Cas2 is a bacterial CRISPR-associated endoribonuclease. The site considered here was a largely hydrophobic face of its beta strands, edged by polar side chains, a short loop and part of a helix.

The target sequence: MRNAFLVAYDVADPKRLRRTYQKMLGFGDPLQYSVFHCELSPVEKQLLKETLWETLDWKEDRVMLVDLGPVGPGSRRRVEFWGQPRLPLDRREAVVV

The starting design, a helical minibinder of 83 residues: MRSAEEYVKALLEAAPGESREARAFMLTVAARLFRGSAESPEEAERQYRAFLEANPDEVKQSPLSADELIERVRRDLEEQEGQ

Nothing here was measured: every structure and outcome came from computation. Each mutant was made by swapping binder residues in the running best, then compared with it.

## Mutant 1: E18Q+A22T

With E18Q+A22T, computed binding went up. In a binder loop, Glu18 had touched target Val79 and Phe81, while glutamine kept only Val79. On helix 2, Ala22 had rested on that same phenylalanine, whereas threonine just grazed target Met64, Val79 and Phe81. These contacts did not readily explain the gain. Both swaps were carried forward.

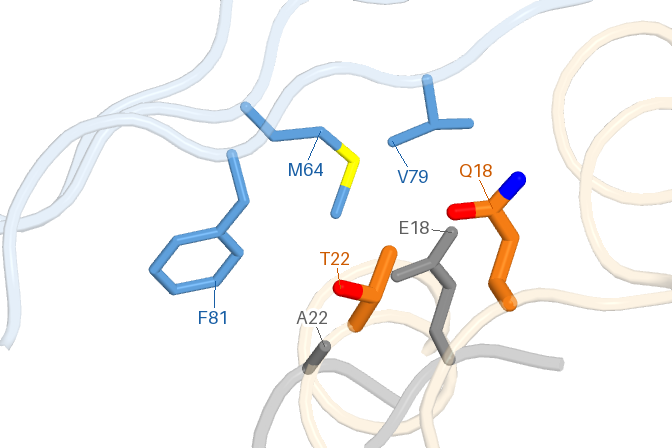
A22T and E18Q by target Met64, Val79 and Phe81, with old side chains gray, new ones orange and target residues blue. Only one of the repeated predictions is pictured each time, with dashes for its possible hydrogen bonds; only those that persist from model to model count as bonds in the text.

## Mutant 2: A30V+D57E+Q80E

Predicted affinity was higher with A30V+D57E+Q80E, which became the running best. Binder positions 30 and 57 had no lasting target contact before or after. On helix 5, Gln80 had leaned on target Tyr33, and glutamate also reached Leu17 as the binder shifted. That made Q80E a plausible contributor, though it was not tested alone.

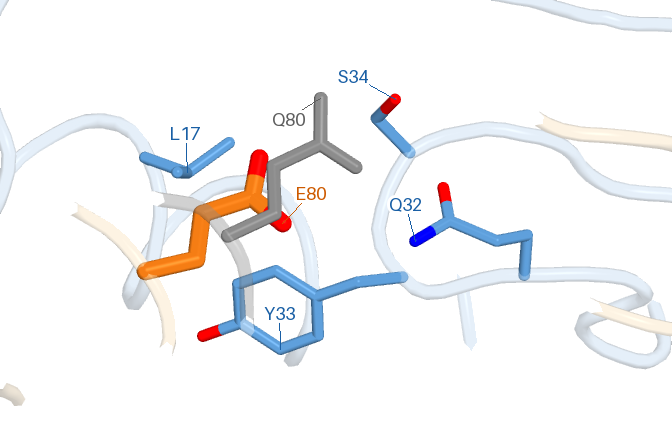
Q80E beside target Leu17, Gln32, Tyr33 and Ser34.

## Mutant 3: T22A

The reversal T22A was predicted to bind more weakly. Alanine touched target Phe81 just as threonine did in the running best, but binder Glu80 lost target Leu17. Threonine's extra bulk may have helped seat the binder, and it stayed.

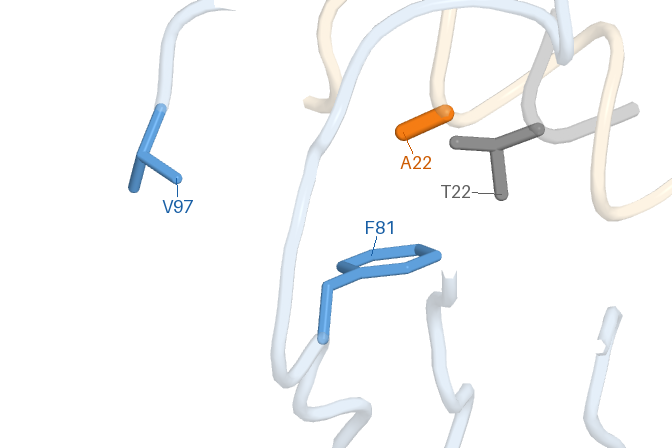
T22A with target Phe81 and Val97.

## Mutant 4: Y7F+A10R+E21A

Y7F+A10R+E21A was far less likely to bind, by the model, and could not be placed reliably. On helix 1, Tyr7 had nestled among target Leu6, Leu31, His37 and Leu68, hydrogen bonding to the histidine. Phenylalanine lacks the hydroxyl for that bond, a possible cause. Binder Ala10 and Glu21 had only skimmed the target.

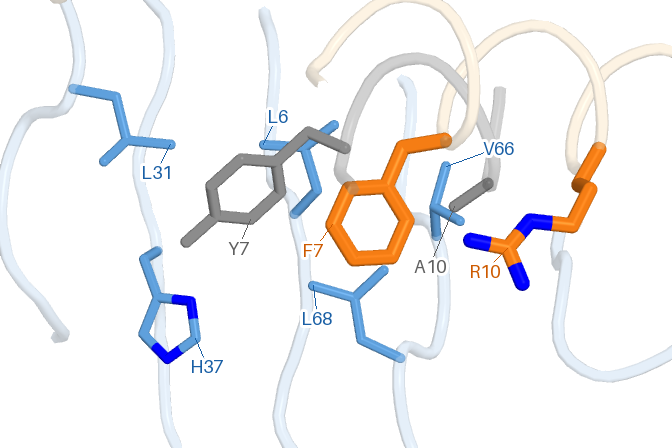
Y7F and A10R overlaid on the earlier pose, near target Leu6, His37, Val66 and Leu68.

## Mutant 5: L11P+R72Y

Computed binding went down sharply for L11P+R72Y, with no dependable pose. Binder Leu11 had touched target Leu6, and proline probably disturbed helix 1. Replacing binder Arg72 removed a positive charge near target Arg62, but any relief from repulsion was hidden in the combined result.

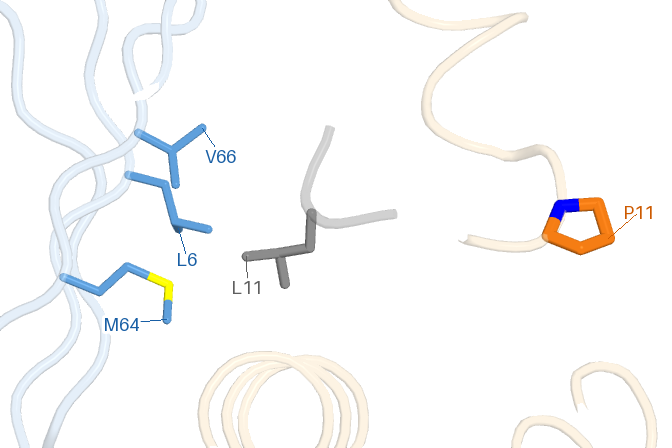
L11P overlaid on the earlier pose, near target Leu6, Met64 and Val66.

## Mutant 6: F25Y+R72H+E80D

F25Y+R72H+E80D had much lower predicted affinity. On helix 2, Phe25 had lain against target Tyr9, Asp10, Arg62, Val63 and Met64. Tyrosine hydrogen bonded to the aspartate and reached target Phe81, but left Tyr9 and Val63. Binder His72 made no stable contact, and the shorter Asp80 traded target Leu17 and Tyr33 for a hydrogen bond to Gln32. New polar bonds apparently did not repay the lost packing.

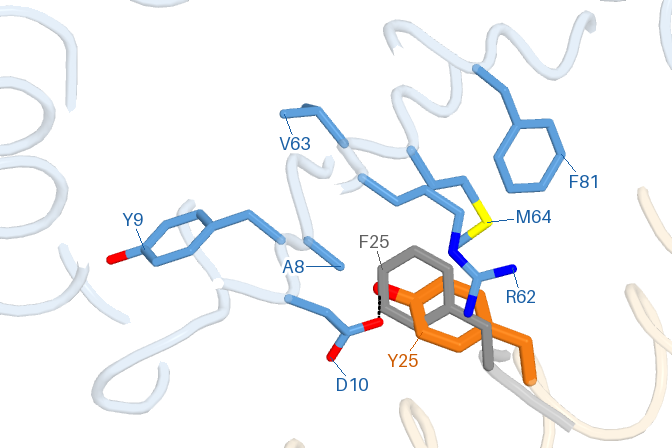
F25Y among target Tyr9, Asp10, Arg62, Val63, Met64 and Phe81.

## Mutant 7: Y7L+L11K

Y7L+L11K was predicted to bind far more weakly, and its placement was uncertain. Binder Tyr7 and Leu11 had both covered target Leu6. Removing the aromatic ring and its hydroxyl while adding a charge likely made helix 1 a poor match for this greasy patch.

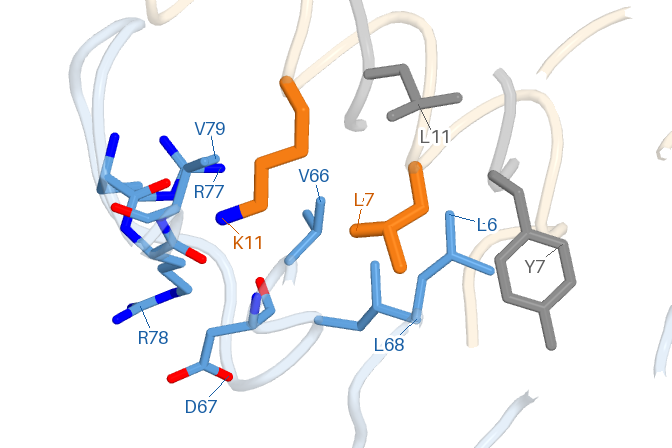
Y7L and L11K overlaid on the earlier pose, near target Leu6, Val66, Leu68 and Val79.

## Mutant 8: R32S

R32S alone sent computed binding steeply down. From helix 2, Arg32 had hydrogen bonded to target Gln32 and Ser34 and pressed against Val35. Serine only brushed target Gln32 and Val35, and was presumably too short to supply either the bonds or the packing.

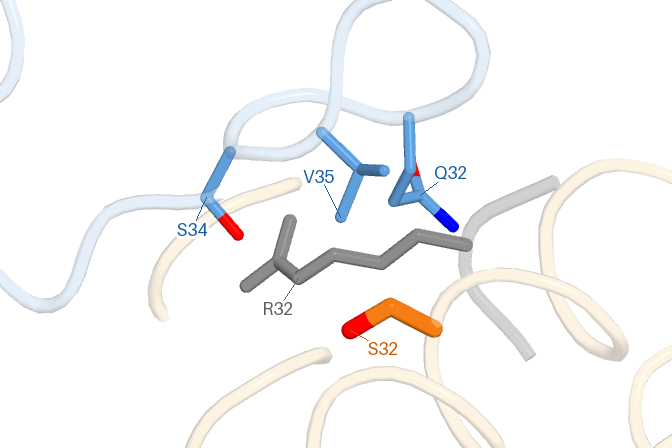
R32S facing target Gln32, Ser34 and Val35.

## Mutant 9: E80K

Predicted affinity was lower after E80K. Binder Glu80 had rested against target Leu17 and Tyr33, while lysine made only glancing contact with Leu17 and Ser34. Binder Arg32 gained a salt bridge to target Asp10 but lost its bond to Gln32. Either the reversed charge or the looser packing could have been responsible.

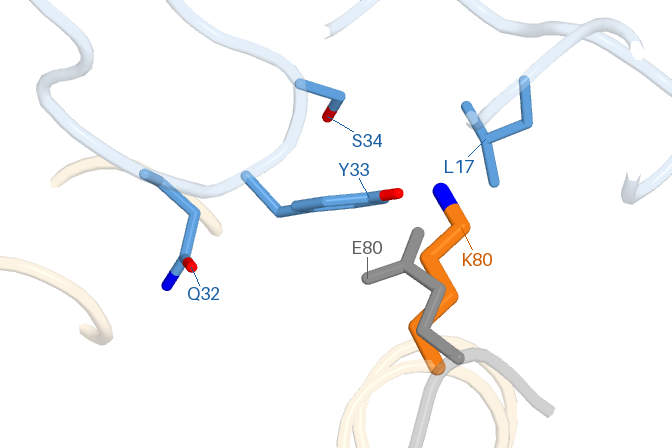
E80K near target Leu17, Gln32, Tyr33 and Ser34.

## Mutant 10: Y7W+A14R+Q83L

By the model, Y7W+A14R+Q83L was much less likely to bind, and no convincing complex emerged. Tryptophan may have crowded the tyrosine's spot beside target His37, or arginine may not have fitted where binder Ala14 met target Val79. The binder's terminal Gln83 had held no consistent contact.

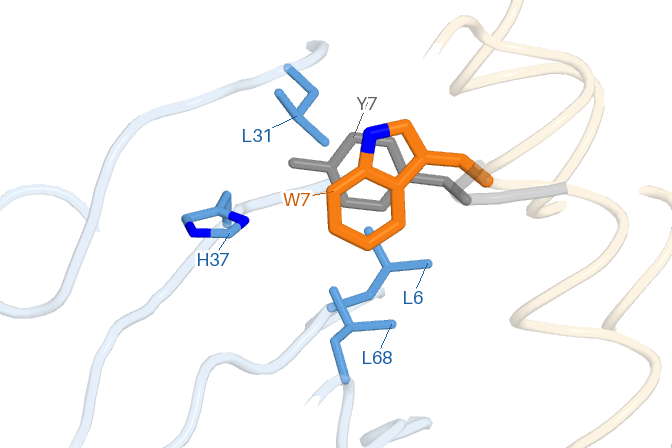
Y7W overlaid on the earlier pose, among target Leu6, Leu31, His37 and Leu68.

## Mutant 11: S19D+R32M+L33M

Computed binding dropped a long way with S19D+R32M+L33M. Binder Met32 still lay against target Gln32 and Val35, without arginine's hydrogen bonds. Binder Met33 kept leucine's contact with target Leu31 and added Val35, while position 19 stayed off the interface. Together with R32S, this suggested that packing could not replace arginine's polar tip.

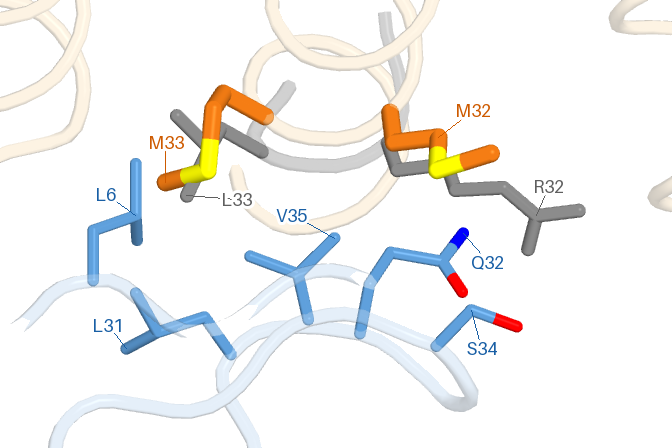
R32M and L33M with target Leu31, Gln32, Ser34 and Val35.

## Mutant 12: Q18R+T22G+R23V

For Q18R+T22G+R23V, predicted affinity was far lower and the pose unresolved. Binder Gln18 and Thr22 had both touched target Phe81, while binder Arg23 had no regular target partner. Glycine and valine both favor helices only weakly, so helix 2 may have suffered along with those contacts.

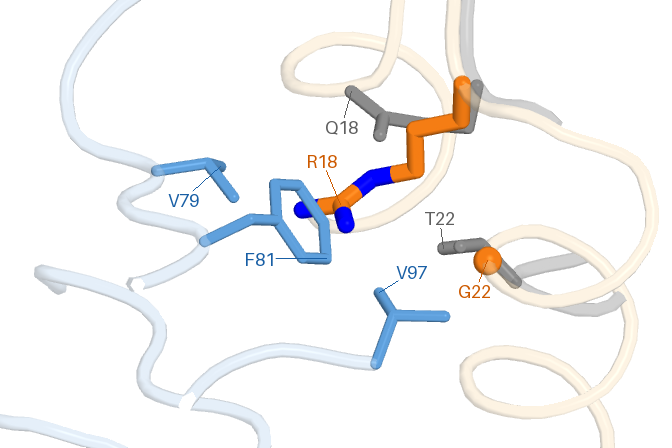
Q18R and T22G overlaid on the earlier pose, near target Val79, Phe81 and Val97.

## Mutant 13: F25I+V29I+E80Q

F25I+V29I+E80Q was predicted to bind much more weakly, with no trustworthy placement. Isoleucine probably could not cover the broad patch under binder Phe25, and may have been too bulky where binder Val29 met target Ala8 and Val35. Position 80 also lost its charge, so the causes could not be separated.

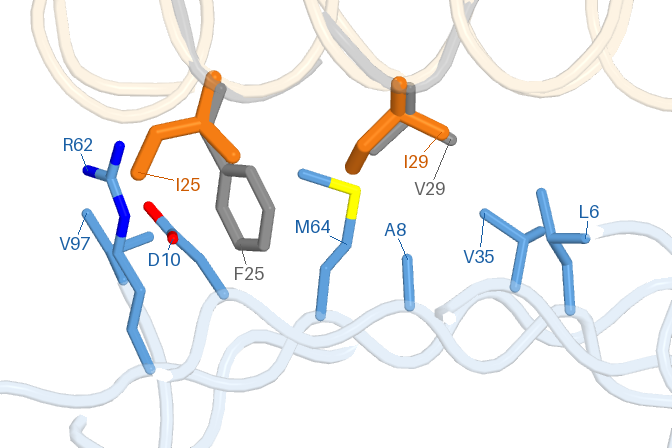
F25I and V29I overlaid on the earlier pose, near target Ala8, Asp10, Val35, Arg62 and Met64.

## Mutant 14: R2E+Q18E+L33F

With R2E+Q18E+L33F, computed binding went far down. Binder Arg2 had touched target Leu68, but glutamate merely grazed His37, and binder Glu18 nearly let go of target Phe81. Binder Phe33 spread beyond target Leu31 to Leu6, Gln32 and Val35. The pose moved and binder Arg32 lost target Gln32, so the larger ring may have displaced its neighbor.

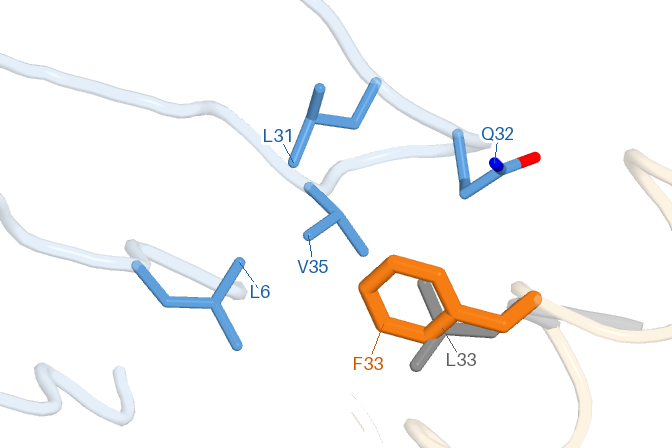
L33F by target Leu6, Leu31, Gln32 and Val35, with the old binder overlaid on the new pose.

## Mutant 15: Q18L+M26V

Q18L+M26V was less likely to bind, by the model. Leucine preserved glutamine's contact with target Phe81. On helix 2, Met26 had touched target Met64, but valine met Phe81 instead as the binder shifted. The shorter side chain may have seated the helix less well, though neither swap was isolated.

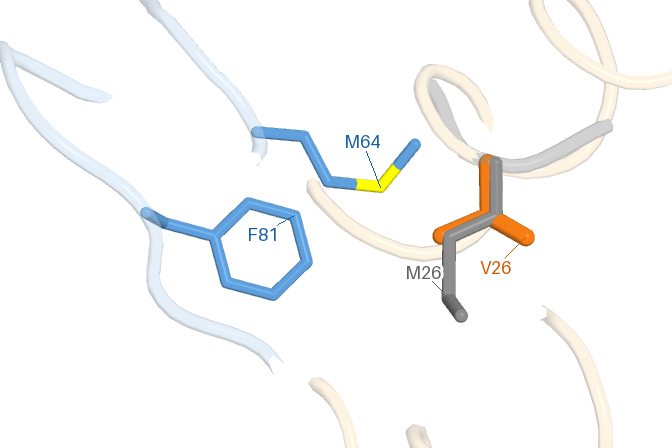
M26V by target Met64 and Phe81, with the old binder overlaid on the new pose.

## Mutant 16: E80M

E80M lowered predicted affinity. Methionine kept target Tyr33 but lost Leu17, and binder Arg32 again gave up its hydrogen bond to target Gln32. As with lysine, the result hinted that glutamate helped organize this edge of the interface.

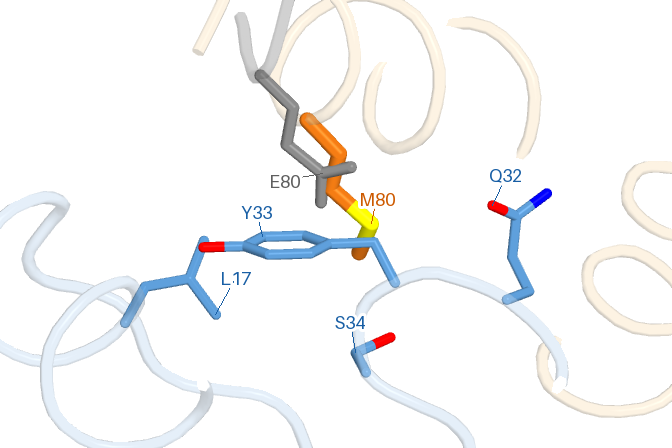
E80M alongside target Leu17, Gln32, Tyr33 and Ser34.

## Mutant 17: Y7F

On its own, Y7F was predicted to bind far more weakly. The ring still sat among target Leu6, Leu31, His37 and Leu68, but the hydrogen bond to the histidine was gone. This isolated the hydroxyl, whose loss likely contributed to the earlier results at binder position 7.

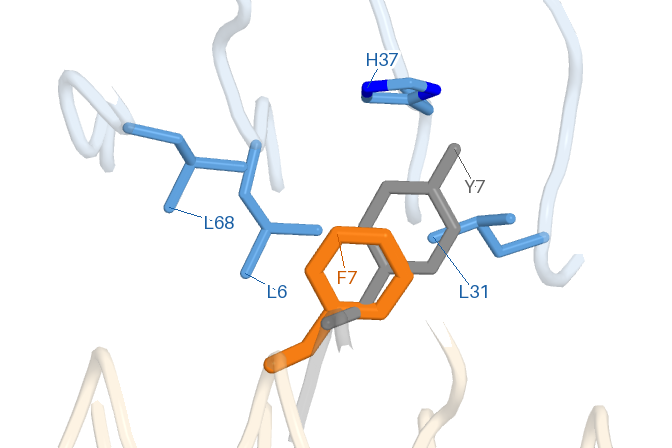
Y7F amid target Leu6, Leu31, His37 and Leu68.

## Mutant 18: M26I

Computed binding went up with M26I, the new running best. Isoleucine touched target Met64 as methionine had, and binder Arg32 lost its hydrogen bond to target Ser34, so the contacts did not explain the gain. Being stiffer than methionine and larger than valine, isoleucine may have fitted more snugly.

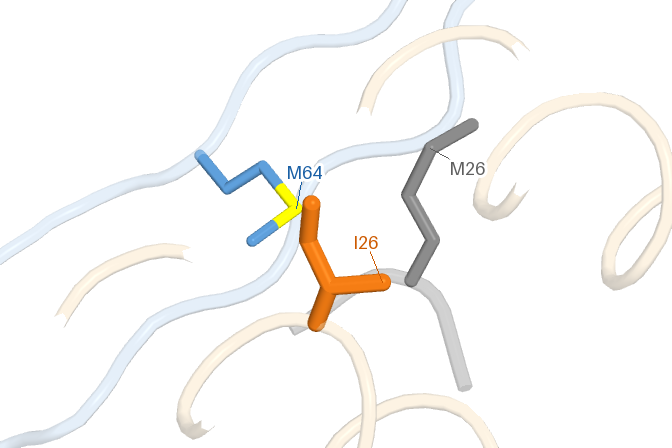
M26I next to target Met64.

## Mutant 19: Y7I+I26V

Predicted affinity was much lower for Y7I+I26V. Binder Ile7 retained target Leu6 and Leu68 but lost Leu31 and His37, hydrogen bond included. Binder Val26 kept target Met64 and added Phe81. Given Y7F, the missing tyrosine was the likelier cause.

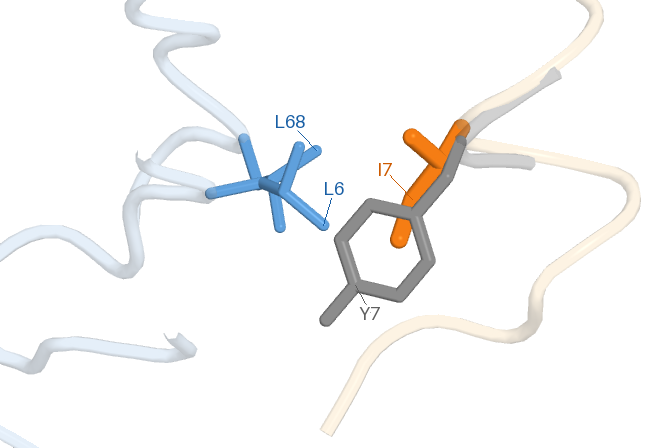
Y7I by target Leu6 and Leu68, with the old binder overlaid on the new pose.

## The final design

Mutant 18 was the overall best, carrying E18Q+A22T+M26I+A30V+D57E+Q80E, and was predicted to bind far more tightly than the start, with a confidently modelled interface.

Its sequence: MRSAEEYVKALLEAAPGQSRETRAFILTVVARLFRGSAESPEEAERQYRAFLEANPEEVKQSPLSADELIERVRRDLEEEEGQ

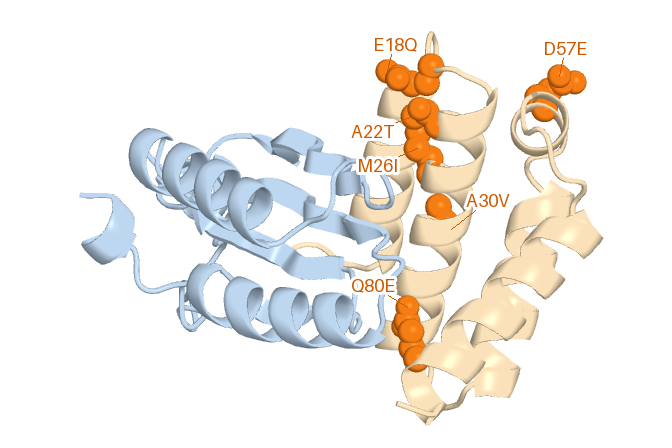
The final complex, with the target pale blue, the binder pale orange and side chains that differ from the start as orange spheres.

## What Cas2 wanted from a binder

The predictions favored a close hydrophobic fit on the strands, held by specific polar contacts. Single swaps made the strongest case for binder Tyr7, with its hydroxyl on target His37, and binder Arg32, reaching target Gln32. They also favored isoleucine at binder position 26 against target Met64, glutamate at 80 by target Leu17, and threonine over alanine at 22.

Binder Leu11, Phe25, Val29 and Leu33 completed the nonpolar face, although they were only changed alongside other residues. Those mutants argued for keeping a plain aromatic ring at 25 and modest aliphatic side chains at the others. The predictions disfavored designs that put proline or glycine in the contacting helices, set a charge against target Leu6, or added bulk at 29 or 33. Most clearly, they disfavored giving up the tyrosine hydroxyl at 7 or the arginine at 32.